# Minibinder design against an archaeal Metanogen output domain-containing protein

Target sequence: MVNIGGVNLPKAISSKSGSKLGKLYKKRGLTIDIENALNQIYSVLKGKTTIKKLNANNYEVIVKYPKKFCPIGGSNNPSRALIFQENVCVPYTKGFLNELFPEYKFETKIHECIPMDDHRTCHYLLNVSPRKNHA

Starting binder: SSLEEFLQMIAGAIVMETMAEIAILDDPEEGLDNFEDLFEDNKKEVIKQAPDEKREEVREQFKELKEEAKDAVEAFIEDYKEEREEN

Folding the sequences together gives this model.
């Protein structure tokens, strides 16, 4: 593939979007904790979020949308869902969380595209750890 | 196909940013203007960096992607307008 805009352009756009929204929520004092933040970041996209805390540091996150979720008006190519998740959805989510909770480090593992026959569901694991050297 | 995937990811990121902005705008219709500006700015940047022999292909693919992306943004705006007026 010819990388015209650099490998990170979609990630940069998405991360900046999440961060901008995070700054607004921080300024307005709207976010209480990590679960609340996850619900907030997807609710602006009309997503319904189910969160399962697996242990102290790990969450299972499932987002369901009311219609086919595709930023381009519909996904007729579910094989691309993982790539969009990695390069668009994850950077957007991390941008928001990093702004709101700078004391934590966030890592995602896309668990797998749970069957996307309905084209409306995203599924991933979120790891949350304290930063070792607080400033 | 690799070029197609790259351009689709850019268009997708633009639409996602637009959708997030619509959620916090006082006037959701302003989101469409923001979309147009954001899309054109990123299109110009990608074309500027494109090899000469690829430039026309990039323009044609963005033209198609923009139409699809605009439809998604307009549908999203209408959902927000209906939600606000009914609640």
């Amino acid at each position: 593939m010819v990388n015209i805009g650099g490998v990170n352009l979609p990630k940069a756009i998405s991360s900046k979007s999440g961060s901008k929204l995070g700054k607004l929520y921080k300024k307005r004092g709207l976010t209480i904790d990590i679960e609340n933040a996850l619900n907030q970041i997807y609710s602006v996209l009309k997503g319904k979020t189910t969160i399962k805390k697996l242990n102290a540091n790990n969450y299972e996150v499932i987002v369901k949308y009311p219609k086919k979720f595709c930023p381009i008006g519909g996904s007729n190519n579910p094989s691309r869902a993982l790539i969009f998740q990695e390069n668009v959805c994850v950077p957007y989510t991390k941008g928001f969380l990093n702004e709101l909770f700078p004391e934590y480090k966030f890592e995602t593992k896309i668990h797998e595209c749970i069957p996307m026959d309905d084209h409306r569901t995203c599924h991933y694991l979120l790891n949350v750890s304290p930063r070792k050297n607080h400033a | 196909s690799s070029l197609e995937e790259f351009l689709q990811m850019i268009a997708g990121a633009i639409v996602m940013e637009t959708m997030a902005e619509i959620a916090i705008l006082d006037d959701p219709e302003e989101g469409l203007d923001n979309f147009e500006d954001l899309f054109e700015d990123n299109k110009k940047e990608v074309i500027k960096q494109a090899p000469d022999e690829k430039r026309e292909e990039v323009r044609e693919q963005f033209k198609e992607l923009k139409e699809e992306a605009k439809d998604a943004v307009e549908a999203f705006i209408e959902d927000y307008k209906e939600e606000r007026e009914e609640n």

All structures and outcomes on this page came from computation, and none was measured in an experiment.

## Round 1: S2L and N42V

Under S2L and N42V, predicted affinity for the target went down. In the binder's first helix, L2 lost the contact serine had made with target M1. In the second helix, V42 settled against target I13, which asparagine had only grazed. Neither swap was kept.

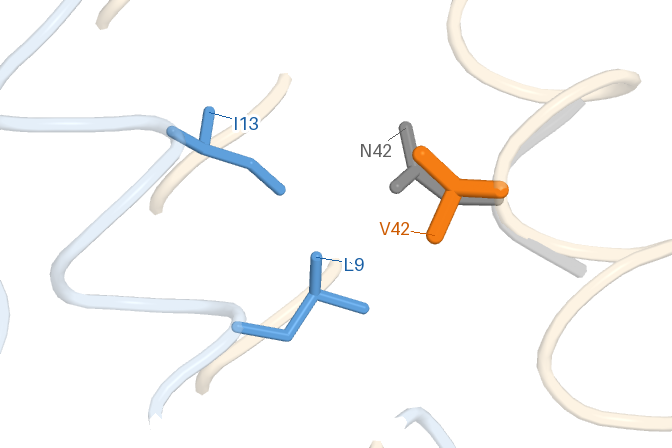
N42V beside target L9 and I13, with the old side chain gray, the new one orange and target residues blue. These views use one predicted model apiece and draw its polar contacts as dashes; the description keeps to bonds found in a majority of the models.

## Round 2: A13G, E68D and A69L

With A13G, E68D and A69L, the binder was predicted to grip far more loosely than the parent sequence. Binder A13 had rested on target I13 and V88, whereas glycine hardly reached the target. Losing a methyl group and destabilizing the first helix probably explained the drop, since positions 68 and 69 made no lasting contact before or after.

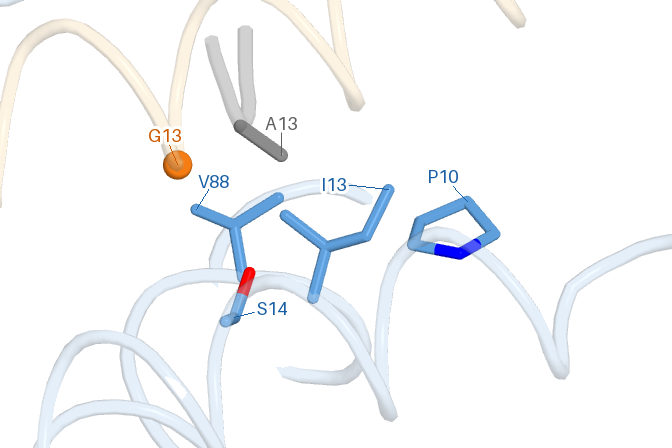
A13G with target P10, I13, S14 and V88.

## Round 3: S2N, F6H and Y80H

The modelled complex bearing S2N, F6H and Y80H was likely tighter than with the parent sequence. Binder F6 had leaned on target I4; histidine instead hydrogen-bonded to the backbone of target I4 and G6 and lay against P10. In the third helix, H80 replaced tyrosine's packing on target K46 with a hydrogen bond, while N2 let go of target M1. The polar pairings may have helped, though no swap was isolated. This became the parent sequence.

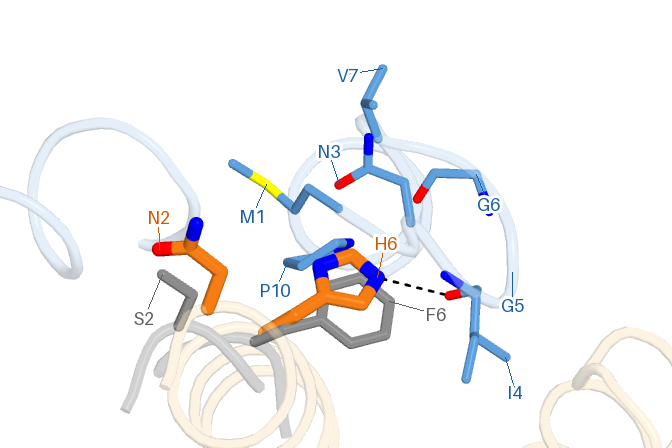
F6H and S2N near target M1, I4, G6 and P10.

## Round 4: E17L and A20V

The predicted effect of E17L and A20V on binding was detrimental. Binder L17 kept glutamate's contact with target S17 and added I13. V20 pressed on target L21 and Y92, where alanine had only skimmed the surface, but binder A13 lost target V88. The added bulk may have shifted the helix, and the pair was dropped.

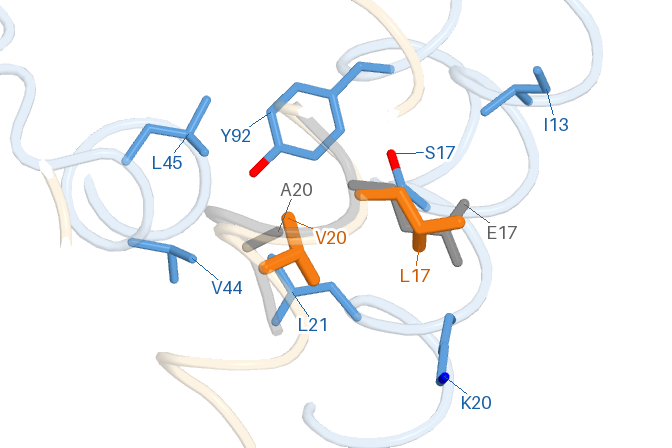
A20V and E17L among target I13, S17, L21 and Y92.

## Round 5: E17D and Q49N

The E17D and Q49N mutant was predicted to be affinity-neutral. Binder D17 gained a hydrogen bond to target S17 and a salt bridge with K20. In the second helix, the shorter N49 lost glutamine's hydrogen bond to the backbone of target G5. Gain and loss perhaps cancelled, and the parent sequence stayed.

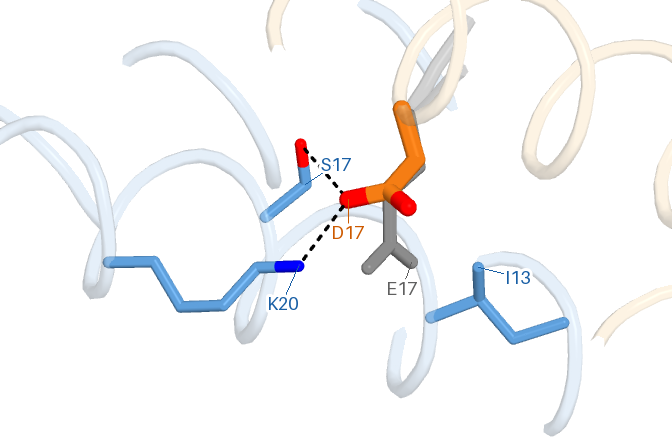
E17D with target I13, S17 and K20.

## Round 6: N2Q, Q8N and E68R

Under N2Q, Q8N and E68R, computed affinity fell. Binder Q8 had touched target I72 and hydrogen-bonded to R80, but asparagine, one carbon shorter, scarcely reached either. Q2 found target N3, and R68 hydrogen-bonded to the backbone of target I72. These gains apparently did not offset the losses, which included binder A13 and M16 leaving target V88.

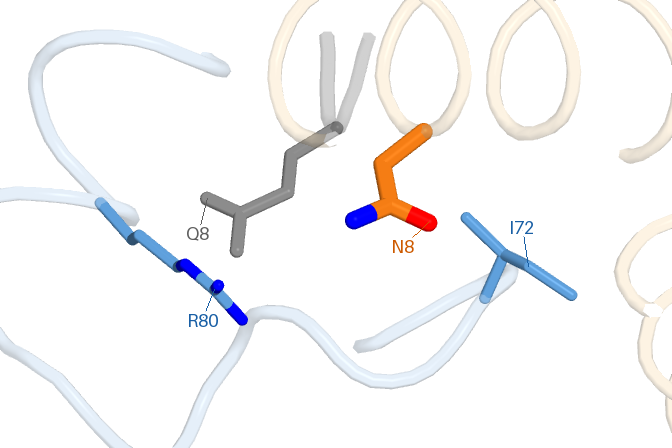
Q8N beside target I72 and R80.

## Round 7: E17L and K43R

Once E17L and K43R were made, the binder was expected to hold the target more tightly than the parent sequence did. Binder L17 extended beyond target S17 to K20 and L21, plausibly because leucine suited their hydrocarbon portions. Position 43 stayed clear of the target. Both swaps were carried forward, and the contrast with round 4 cast suspicion on A20V.

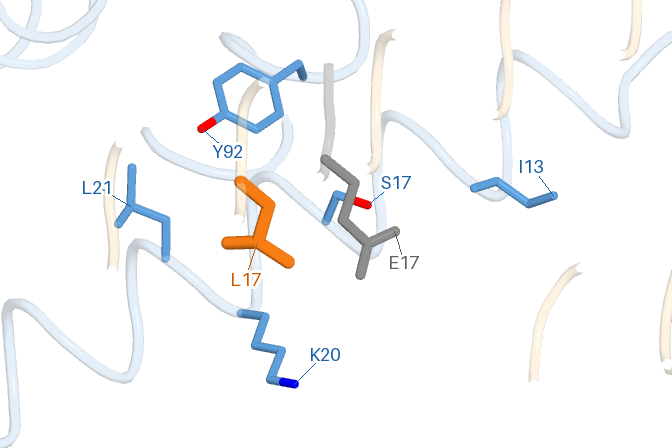
E17L with target S17, K20 and L21.

## Round 8: G12A and A50S

The modelled complex with G12A and A50S was likely no different in strength from that of the parent sequence. Like glycine, binder A12 only brushed target I72 and V88, and loop position 50 remained out of contact. Neither swap was kept.

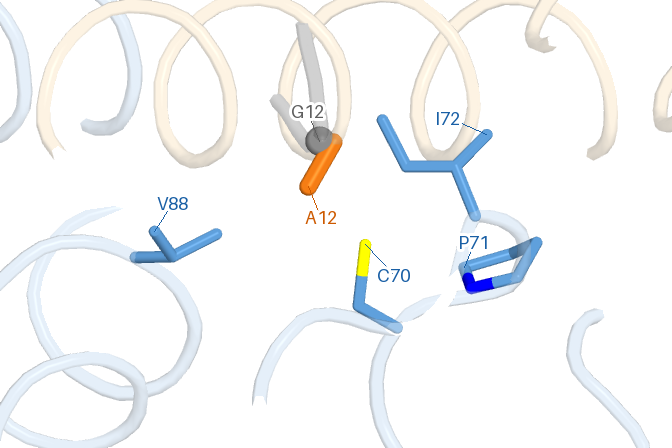
G12A near target I72 and V88.

## Round 9: M9Y and G12Y

M9Y and G12Y had an unfavorable effect on predicted binding. Binder Y9 retained methionine's target partners: P10, I83, F84, N87 and V88. Y12 reached target C70, I72 and F84 and hydrogen-bonded to the G74 backbone. The richer contacts did not explain the decline, though the large rings may have crowded the site.

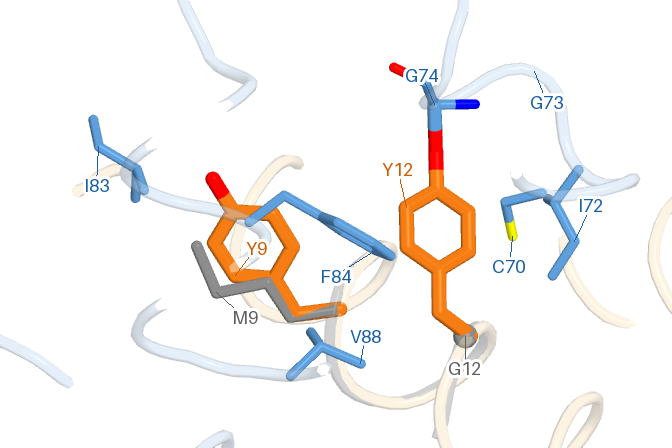
M9Y and G12Y among target C70, I72, G74, I83, F84 and V88.

## Round 10: S1Y and E21Q

The S1Y and E21Q mutant was predicted to be affinity-reducing. At the binder's previously unengaged N-terminus, tyrosine lay on target I83 and hydrogen-bonded to N87. Q21, like glutamate, only grazed target L24. The contacts offered no clear cause, and the parent sequence stayed.

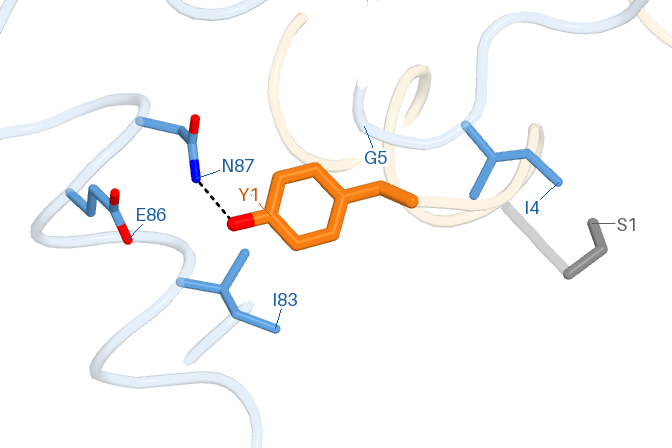
S1Y near target I83 and N87, with the old binder laid onto the new pose.

## Round 11: Q8E and N42S

Under Q8E and N42S, predicted affinity held steady. Binder E8 turned glutamine's hydrogen bond with target R80 into a salt bridge but lost F84, and the smaller S42 drew back from target I13. Either glutamine or glutamate seemed long enough to engage the arginine. The pair was not adopted.

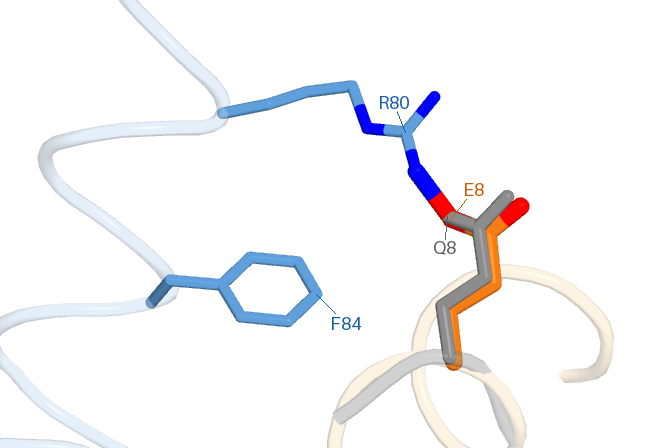
Q8E with target R80 and F84.

## Round 12: G12A and F76Y

With G12A and F76Y, the binder was predicted to grip more tightly than the parent sequence. Binder A12 now met target F84. In the third helix, F76 had rested on target V44, and tyrosine, with its added hydroxyl, hydrogen-bonded to that residue's backbone. G12A had shown no benefit in round 8, so F76Y or the combination was the likelier cause. This became the parent sequence.

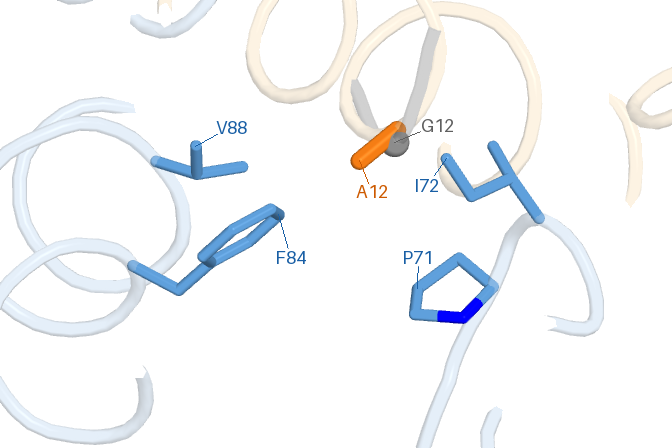
G12A with target P71, I72, F84 and V88.

## Round 13: H6L, I14L and A20V

The modelled complex bearing H6L, I14L and A20V was likely far looser than with the parent sequence. Binder L6 kept histidine's contact with target P10, and L14 newly touched target I13. V20 added target Y92 to alanine's contact with L21, while binder L17 lost target K20 and L21. Valine may again have displaced the helix.

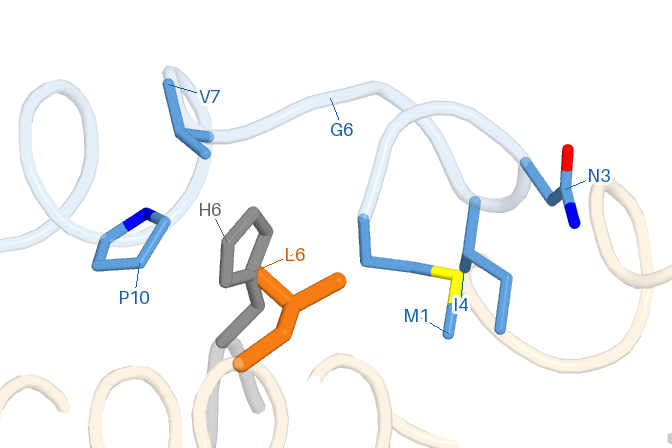
H6L near target I4, G6 and P10.

## Round 14: H6L, A23V and E56R

The computed effect of H6L, A23V and E56R on binding was neutral. Binder L6 again sat on target P10, V23 touched target V44 less than alanine had, and position 56 remained away from the interface. None was kept, but the apparent tolerance of H6L pointed to I14L or A20V as the problem in round 13.

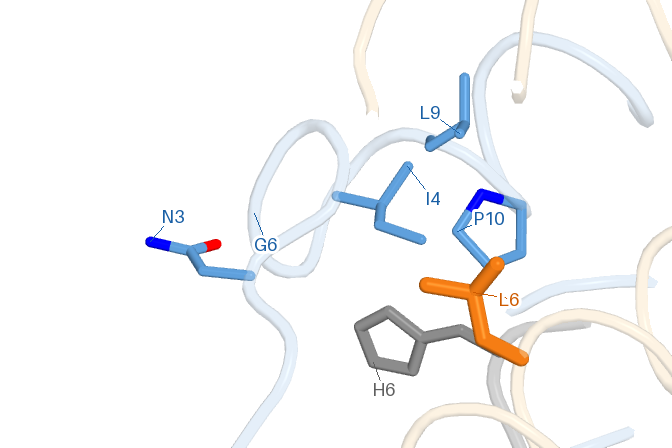
H6L with target I4, L9 and P10.

## Round 15: I14L and A20V

The I14L and A20V mutant was predicted to be strongly affinity-reducing. Binder L14 only skimmed target I13 and S17, while V20 reached beyond target L21 to V44 and L45. Every design containing A20V had fared worse, suggesting that branched valine, also a poorer helix former than alanine, fitted badly here. A contribution from I14L could not be excluded.

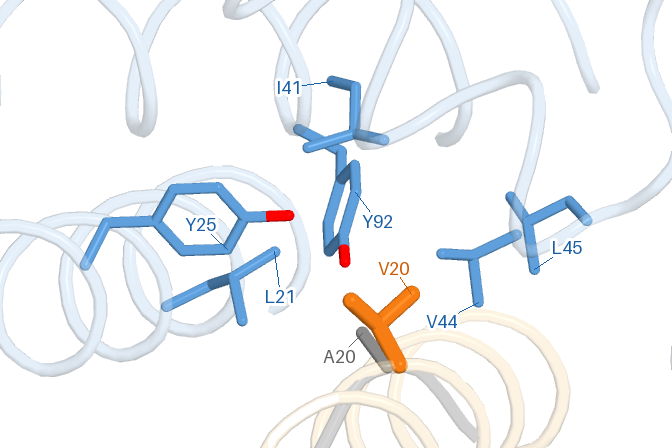
A20V among target L21, V44, L45 and Y92.

## Round 16: N2S and I24A

Under N2S and I24A, predicted affinity dropped sharply. Binder I24 had covered target L24, Y25 and L30. Alanine kept only L24, although its backbone hydrogen-bonded to target R28, and binder L17 lost target K20 and L21. S2 also gave up the contact N2 had regained with target M1. Removing the hydrophobic anchor at position 24 was the likelier cause, and both swaps were discarded.

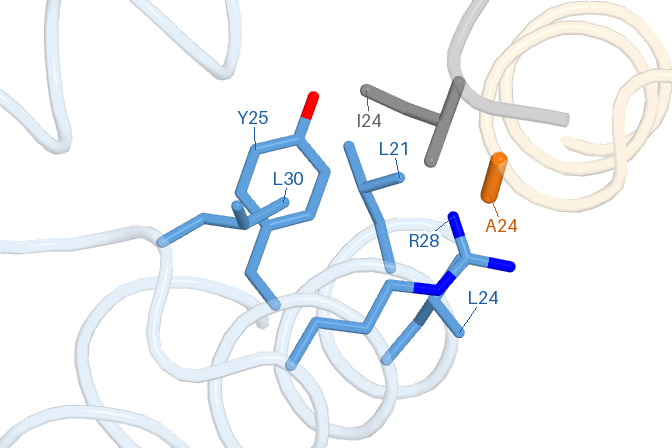
I24A with target L24, Y25, R28 and L30.

## The final design

The best design came from round 12 and carried S2N, F6H, G12A, E17L, K43R, F76Y and Y80H. Its predicted binding was far better than that of the starting binder, and its interface was modelled with confidence.

Final sequence: SNLEEHLQMIAAAIVMLTMAEIAILDDPEEGLDNFEDLFEDNRKEVIKQAPDEKREEVREQFKELKEEAKDAVEAYIEDHKEEREEN

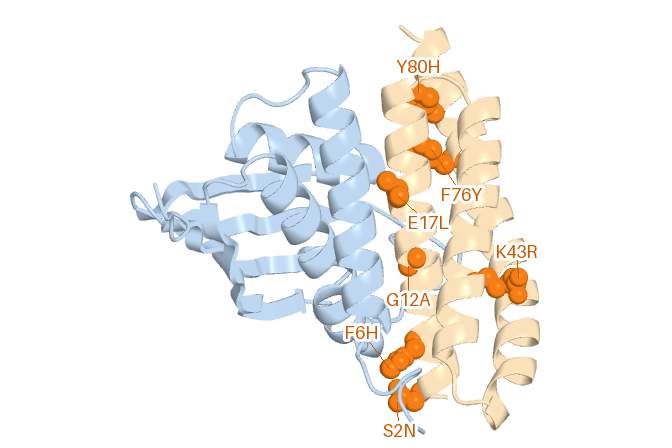
The final complex, with the target pale blue, the binder pale orange and side chains that differ from the start as orange spheres.

## What this target wants

The predictions favored a largely hydrophobic face on the binder's first helix. Binder M9 lay against target P10, I83, F84, N87 and V88, and binder I10 against target L9, P10 and I13. Further along, binder M16 met target L45, C89 and Y92, binder L17 met target S17, K20 and L21, and binder I24 covered target L24, Y25 and L30. Between these larger side chains, alanine was favored at binder positions 13 and 20 and accommodated at 12.

Polar partners completed the modelled interface: glutamine or glutamate at binder position 8 for target R80, tyrosine at 76 for the target V44 backbone, and glutamate at 83 for target K46. Position 6 accepted histidine or leucine against target P10.

The predictions argued against valine at binder position 20, glycine at 13, alanine at 24, asparagine at 8 and paired tyrosines at 9 and 12, although each was tested only alongside other swaps. Extra contacts alone did not reliably improve predicted binding.